Engineer: The target is a four helix bundle protein.

Target sequence: MGRDFHKLKIFNLSYAFLLDVYRFLPNLPEFEFRNIFSQLQRAATSVVLNIVEGSSSMSNKVFLNHLNYSYGSCKEVEVLLLLCFDLGYIEKDLFSDLSSCLEELKASLFLFMRSVDKEIFLKKNNYALV

Starting minibinder: MDKNYTKEELRKMIKDYGENIDLQKEYISKFKELGFEQEPIDIVEKLLAYWQRMFAEAKERLS

All structures and binding effects here, however plausible, are computed rather than measured.

Does Leu47Tyr, in the binder's second helix, enhance predicted affinity?

Analyst: Yes, enhanced. Leucine meets only target Phe37. Tyrosine keeps that contact, reaches target Leu25, Pro26 and Gln41, and hydrogen-bonds to the backbone of target Tyr22. A larger ring with a polar tip seems to suit this site. This design becomes the template for further substitutions.

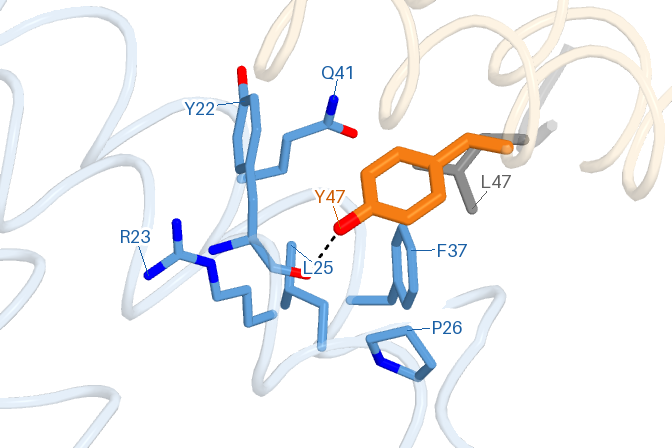
Leu47Tyr near target Tyr22, Leu25, Pro26, Phe37 and Gln41, with the old side chain gray, the new orange and the target blue. In every panel, a dashed line is a polar contact in that particular model; the text follows the consensus of the predictions, so the two can differ.

Engineer: How would you tag the prediction for Tyr27Arg/Phe31Leu, in the first helix: better, worse or tie?

Analyst: Far worse. In the template, Tyr27 lies against target Gln41 and Thr45, and Phe31 against target Tyr22 and Thr45. Without these rings, no reliable binding arrangement emerges, though either loss could be responsible.

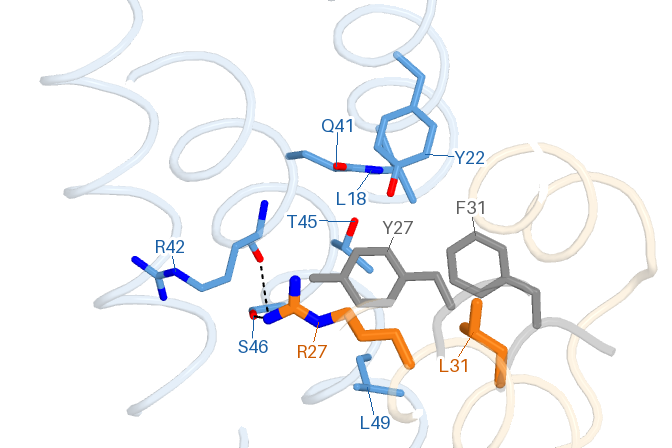
Tyr27Arg/Phe31Leu near target Tyr22, Gln41 and Thr45.

Engineer: Hypothetically, would Pro40Ala/Met54Ile, in the second helix, make binding worse or better?

Analyst: Neither, by prediction. Proline rests against target Tyr15 and Leu19, which alanine only grazes. Methionine's faint contact with target Glu30 disappears, while binder Glu37 gains contact with target Tyr15. The losses seem minor or offset, and the template stays.

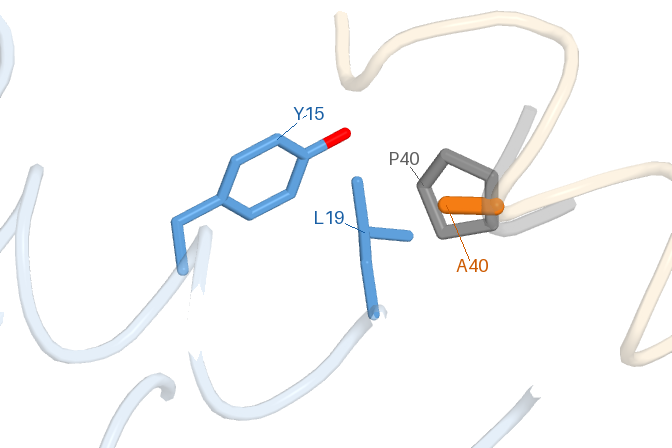
Pro40Ala beside target Tyr15 and Leu19.

Engineer: Is Phe31Leu/Glu39Phe predicted to bind more strongly?

Analyst: No, it appears to bind more weakly. Leu31 only skims target Leu18 and Tyr22. Early in the second helix, Phe39 leans on target Tyr22 and Arg23 but cannot keep glutamate's salt bridge to that arginine. The binder's loop also loses its contacts with target Phe11 and Val48 and its hydrogen bond to target Tyr15.

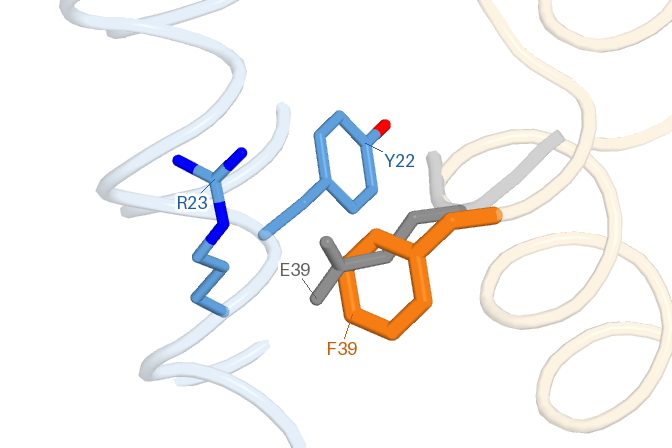
Glu39Phe near target Tyr22 and Arg23, with the old binder overlaid on the new pose.

Engineer: Does Gly18Ala, in the first helix, enhance computed affinity?

Analyst: No, it is comparable. Neither residue has a lasting contact with the target. Alanine generally favors helices more than glycine does, but no benefit shows here, so the template stands.

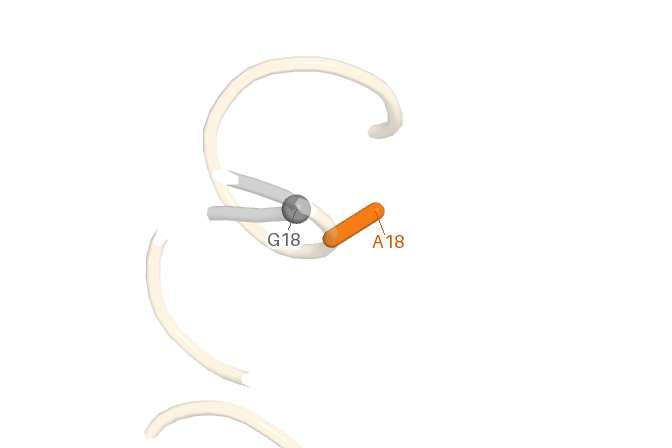
Gly18Ala, with no target residue close enough to draw.

Engineer: Is Phe31Ile/Glu39Leu modelled as better, worse or a tie?

Analyst: Far worse. Ile31 loses the ring's hold on target Tyr22 and Thr45. Leu39 touches target Leu18, Leu19 and Tyr22 and makes a backbone hydrogen bond to target Tyr15, but binder Glu37 loses its own, and the bridge to target Arg23 goes. The new contacts apparently cannot replace the old.

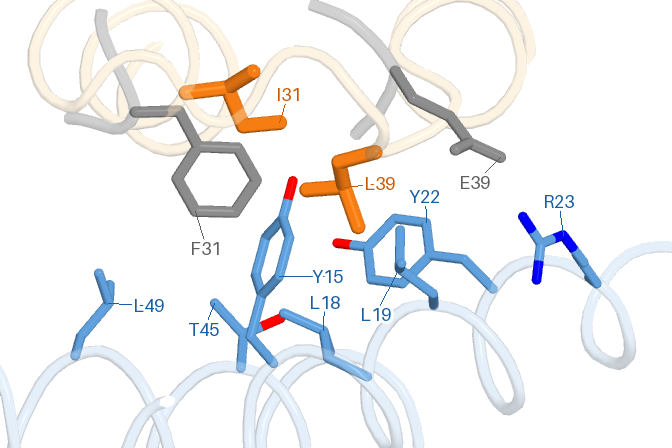
Phe31Ile/Glu39Leu near target Tyr15, Leu18, Leu19, Tyr22, Arg23 and Thr45.

Engineer: Would Gly18Ala/Arg61Gln make predicted binding worse or better?

Analyst: Better, and this becomes the template. Neither position steadily touches the target, before or after, so contacts don't explain it. Since Gly18Ala alone ties, the gain probably comes from Arg61Gln, near the end of the second helix, or from the combination.

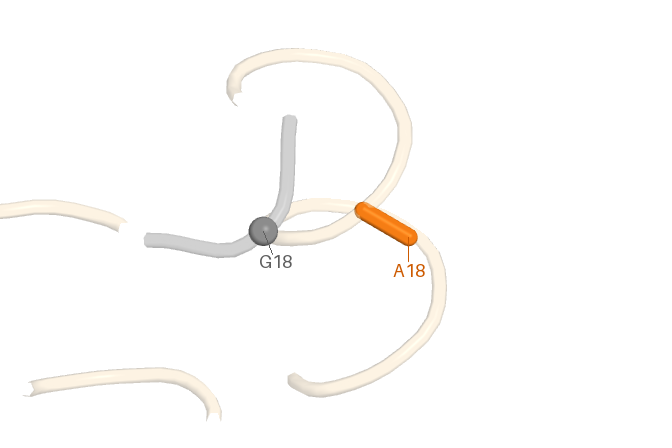
Gly18Ala, with no target residue within drawing range.

Engineer: Is Gln24Tyr/Phe31Met expected to bind more strongly?

Analyst: No, much more weakly, with no dependable placement on the target. In the template's first helix, Gln24 hydrogen-bonds to target Gln41, and Phe31 covers target Tyr22 and Thr45. Tyrosine may be too bulky for the former role, or methionine too flexible for the latter.

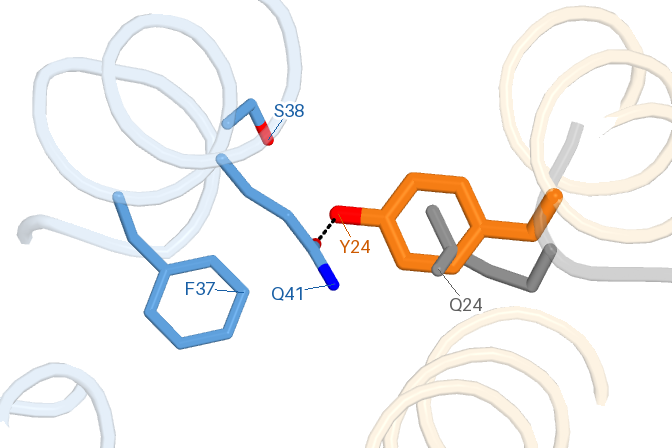
Gln24Tyr near target Phe37, Ser38 and Gln41.

Engineer: Does Leu34Ile, at the end of the first helix, enhance modelled affinity?

Analyst: No, it is comparable. Both side chains sit against target Phe5 and Val52, so this greasy patch seems to accept either shape. Extra contacts elsewhere, including binder Phe31 with target Leu49, bring no clear gain. Leucine stays.

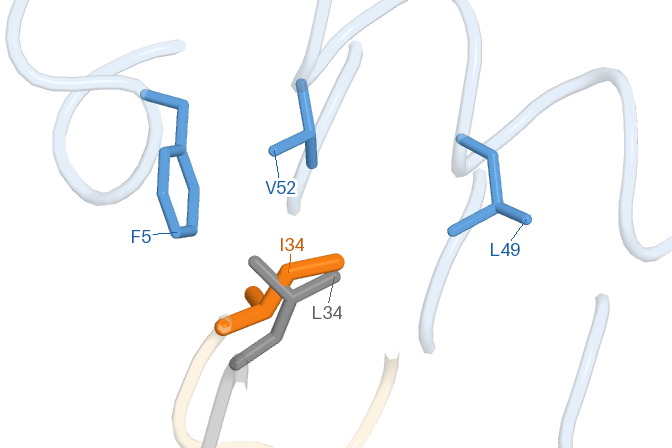
Leu34Ile near target Phe5, Leu49 and Val52.

Engineer: What tag does the prediction give Phe31Ala/Trp51Val?

Analyst: Far worse, with no credible docked arrangement. Phe31 normally meets target Tyr22 and Thr45, while Trp51, in the second helix, lies along target Arg34. Shrinking both probably removes too much contact surface, though their shares can't be separated.

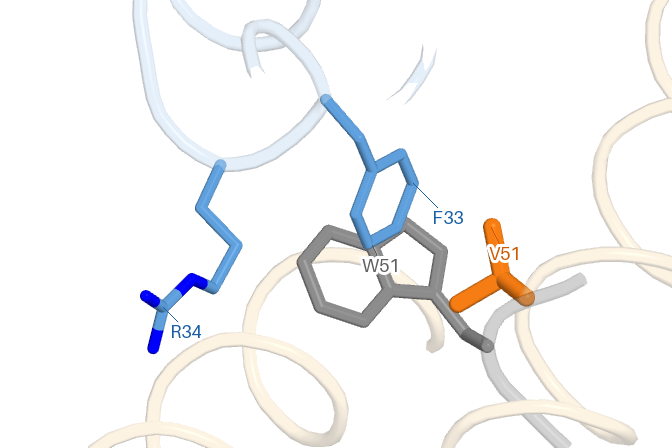
Trp51Val near target Phe33 and Arg34.

Engineer: Hypothetically, would Gln24Thr/Phe36Trp help or hurt binding?

Analyst: It is predicted to hurt greatly, leaving the binder's position uncertain. Threonine may be too short for glutamine's hydrogen bond to target Gln41. In the binder's loop, Phe36 nestles among target Phe11, Tyr15 and Val48, where tryptophan may not fit.

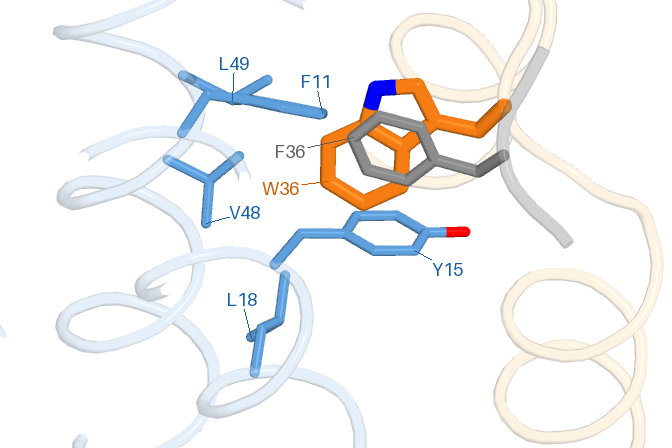
Phe36Trp near target Phe11, Tyr15 and Val48.

Engineer: Is Pro40Met/Tyr50Phe, in the second helix, predicted to bind more strongly?

Analyst: Yes, it appears to, and it becomes the template. Here proline touches only target Leu19, whereas methionine spreads across target Tyr15, Leu18, Leu19 and Tyr22. Phe50 keeps tyrosine's contact with target Phe33, and binder Trp51 gains target Phe37. Fuller hydrophobic coverage is a plausible cause, but neither substitution is tested alone.

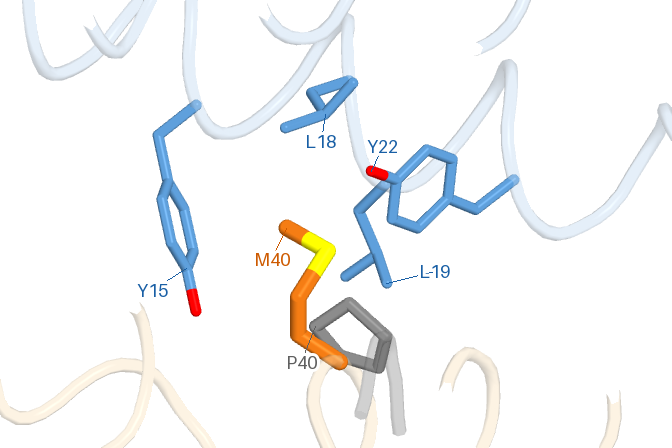
Pro40Met near target Tyr15, Leu18, Leu19 and Tyr22.

Engineer: Does Gln24Arg/Trp51Phe show enhanced affinity in the predictions?

Analyst: No, greatly diminished. Arg24 keeps the hydrogen bond to target Gln41 and adds one to the backbone of target Ser38. However, Phe51 meets target Arg34 and Ser38 while losing tryptophan's contacts with target Phe33 and Phe37. Binder Asp16 also loses its salt bridge to target Arg34. The added hydrogen bond apparently cannot compensate.

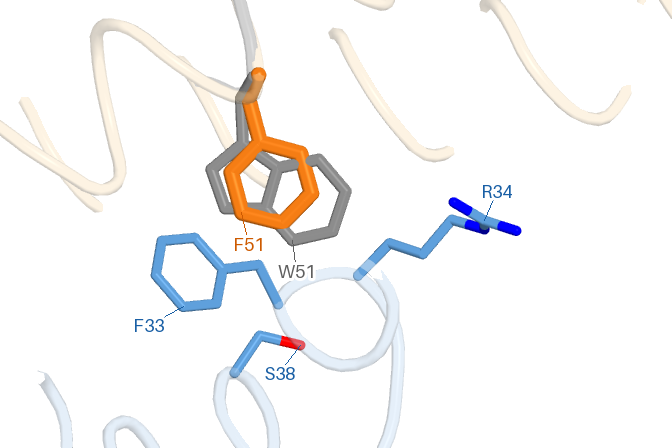
Trp51Phe near target Phe33, Arg34 and Ser38, with the old binder overlaid on the new pose.

Engineer: Better, worse or tie: what is predicted for Asn20Val/Glu37Pro?

Analyst: Worse. In the first helix, valine cannot make asparagine's hydrogen bond to target Ser38. In the loop, proline still touches target Tyr15 but loses the backbone hydrogen bond, as suits a residue with no amide hydrogen. Binder Asp16's bridge to target Arg34 also goes. Any of these losses could contribute.

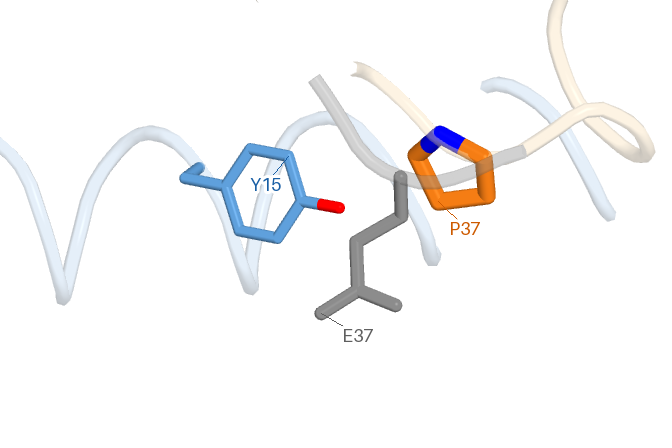
Glu37Pro beside target Tyr15.

Engineer: Would Tyr17Phe/Asn20Gln, in the first helix, make expected binding worse or better?

Analyst: Neither. Phe17 lies against target Arg34 as tyrosine does, suggesting the hydroxyl is dispensable. Gln20 only brushes target Ser38, Gln41 and Arg42, so asparagine's hydrogen bond to that serine looks inessential too. The template is unchanged.

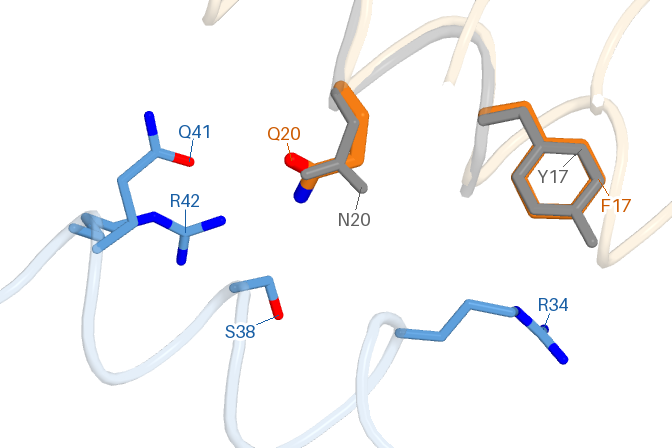
Tyr17Phe/Asn20Gln near target Arg34, Ser38, Gln41 and Arg42.

Engineer: Is Lys12Arg, in the first helix, predicted to bind more strongly?

Analyst: No, it appears comparable. Lysine puts a positive charge near target Arg34. Arginine makes only glancing contact there and keeps that charge, so any repulsion may remain. Lysine stays.

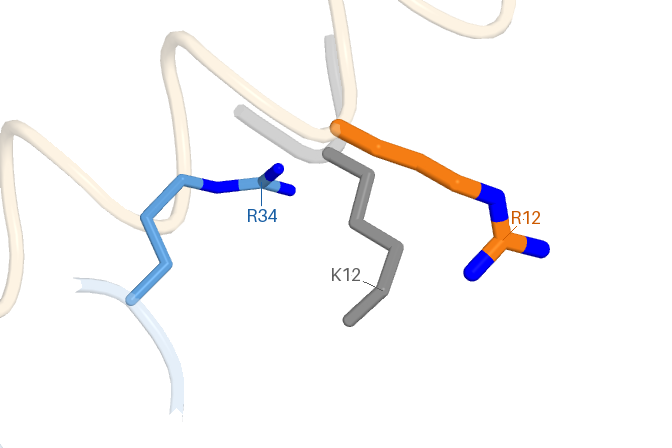
Lys12Arg beside target Arg34.

Engineer: Does Ile43Ala/Tyr47Ser, in the second helix, enhance predicted affinity?

Analyst: No, it diminishes it. Ala43 still touches target Tyr22, as isoleucine does. Ser47 keeps only target Phe37, losing the hydrogen bond to the target's Tyr22 backbone and the ring's other contacts. That fits the earlier gain from tyrosine, although Ile43Ala may contribute.

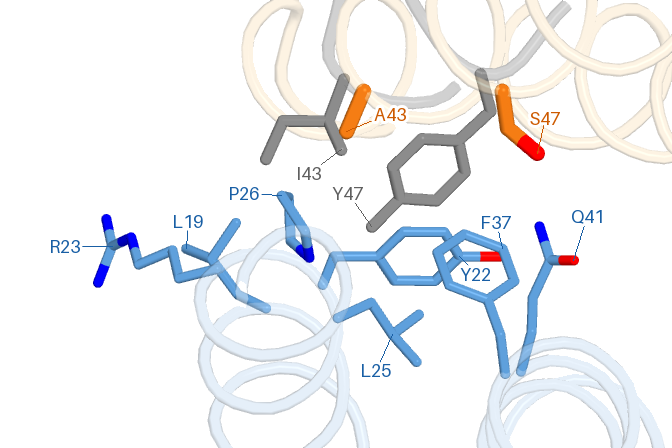
Ile43Ala/Tyr47Ser near target Tyr22, Leu25, Pro26, Phe37 and Gln41.

Engineer: Which design is best overall?

Analyst: The template carrying Gly18Ala/Pro40Met/Leu47Tyr/Tyr50Phe/Arg61Gln. It is predicted to bind far better than the starting design, with a confidently modelled interface.

Final sequence: MDKNYTKEELRKMIKDYAENIDLQKEYISKFKELGFEQEMIDIVEKYLAFWQRMFAEAKEQLS

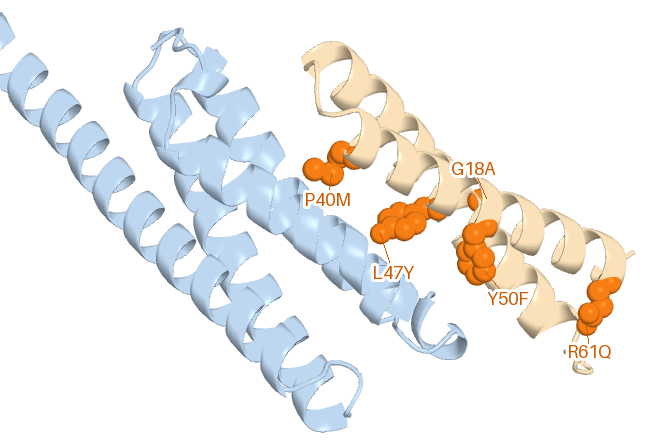
The final complex, with the target pale blue, the binder pale orange and side chains that differ from the start as orange spheres.

Engineer: What does this target want from a binder?

Analyst: The predictions favor broad hydrophobic coverage secured by polar contacts. The clearest case is binder Tyr47, whose ring reaches target Leu25, Pro26 and Phe37 while it hydrogen-bonds to the target's Tyr22 backbone. A long hydrophobic side chain at binder position 40 appears to suit target Tyr15, Leu18, Leu19 and Tyr22.

They also favor keeping the binder's aromatic Tyr27, Phe31, Phe36 and Trp51, along with Gln24 for target Gln41, Glu39 for target Arg23, and a backbone at position 37 able to hydrogen-bond to target Tyr15. That evidence comes from paired substitutions, so individual contributions remain uncertain. Binder positions 12, 17, 20, 34 and 50 tolerate the similar residues tried, and Gln61 may help without touching the target.

Avoid shrinking the large rings or trading polar partners for hydrophobic contact alone. In particular, every design that replaces binder Phe31 is predicted to bind more weakly.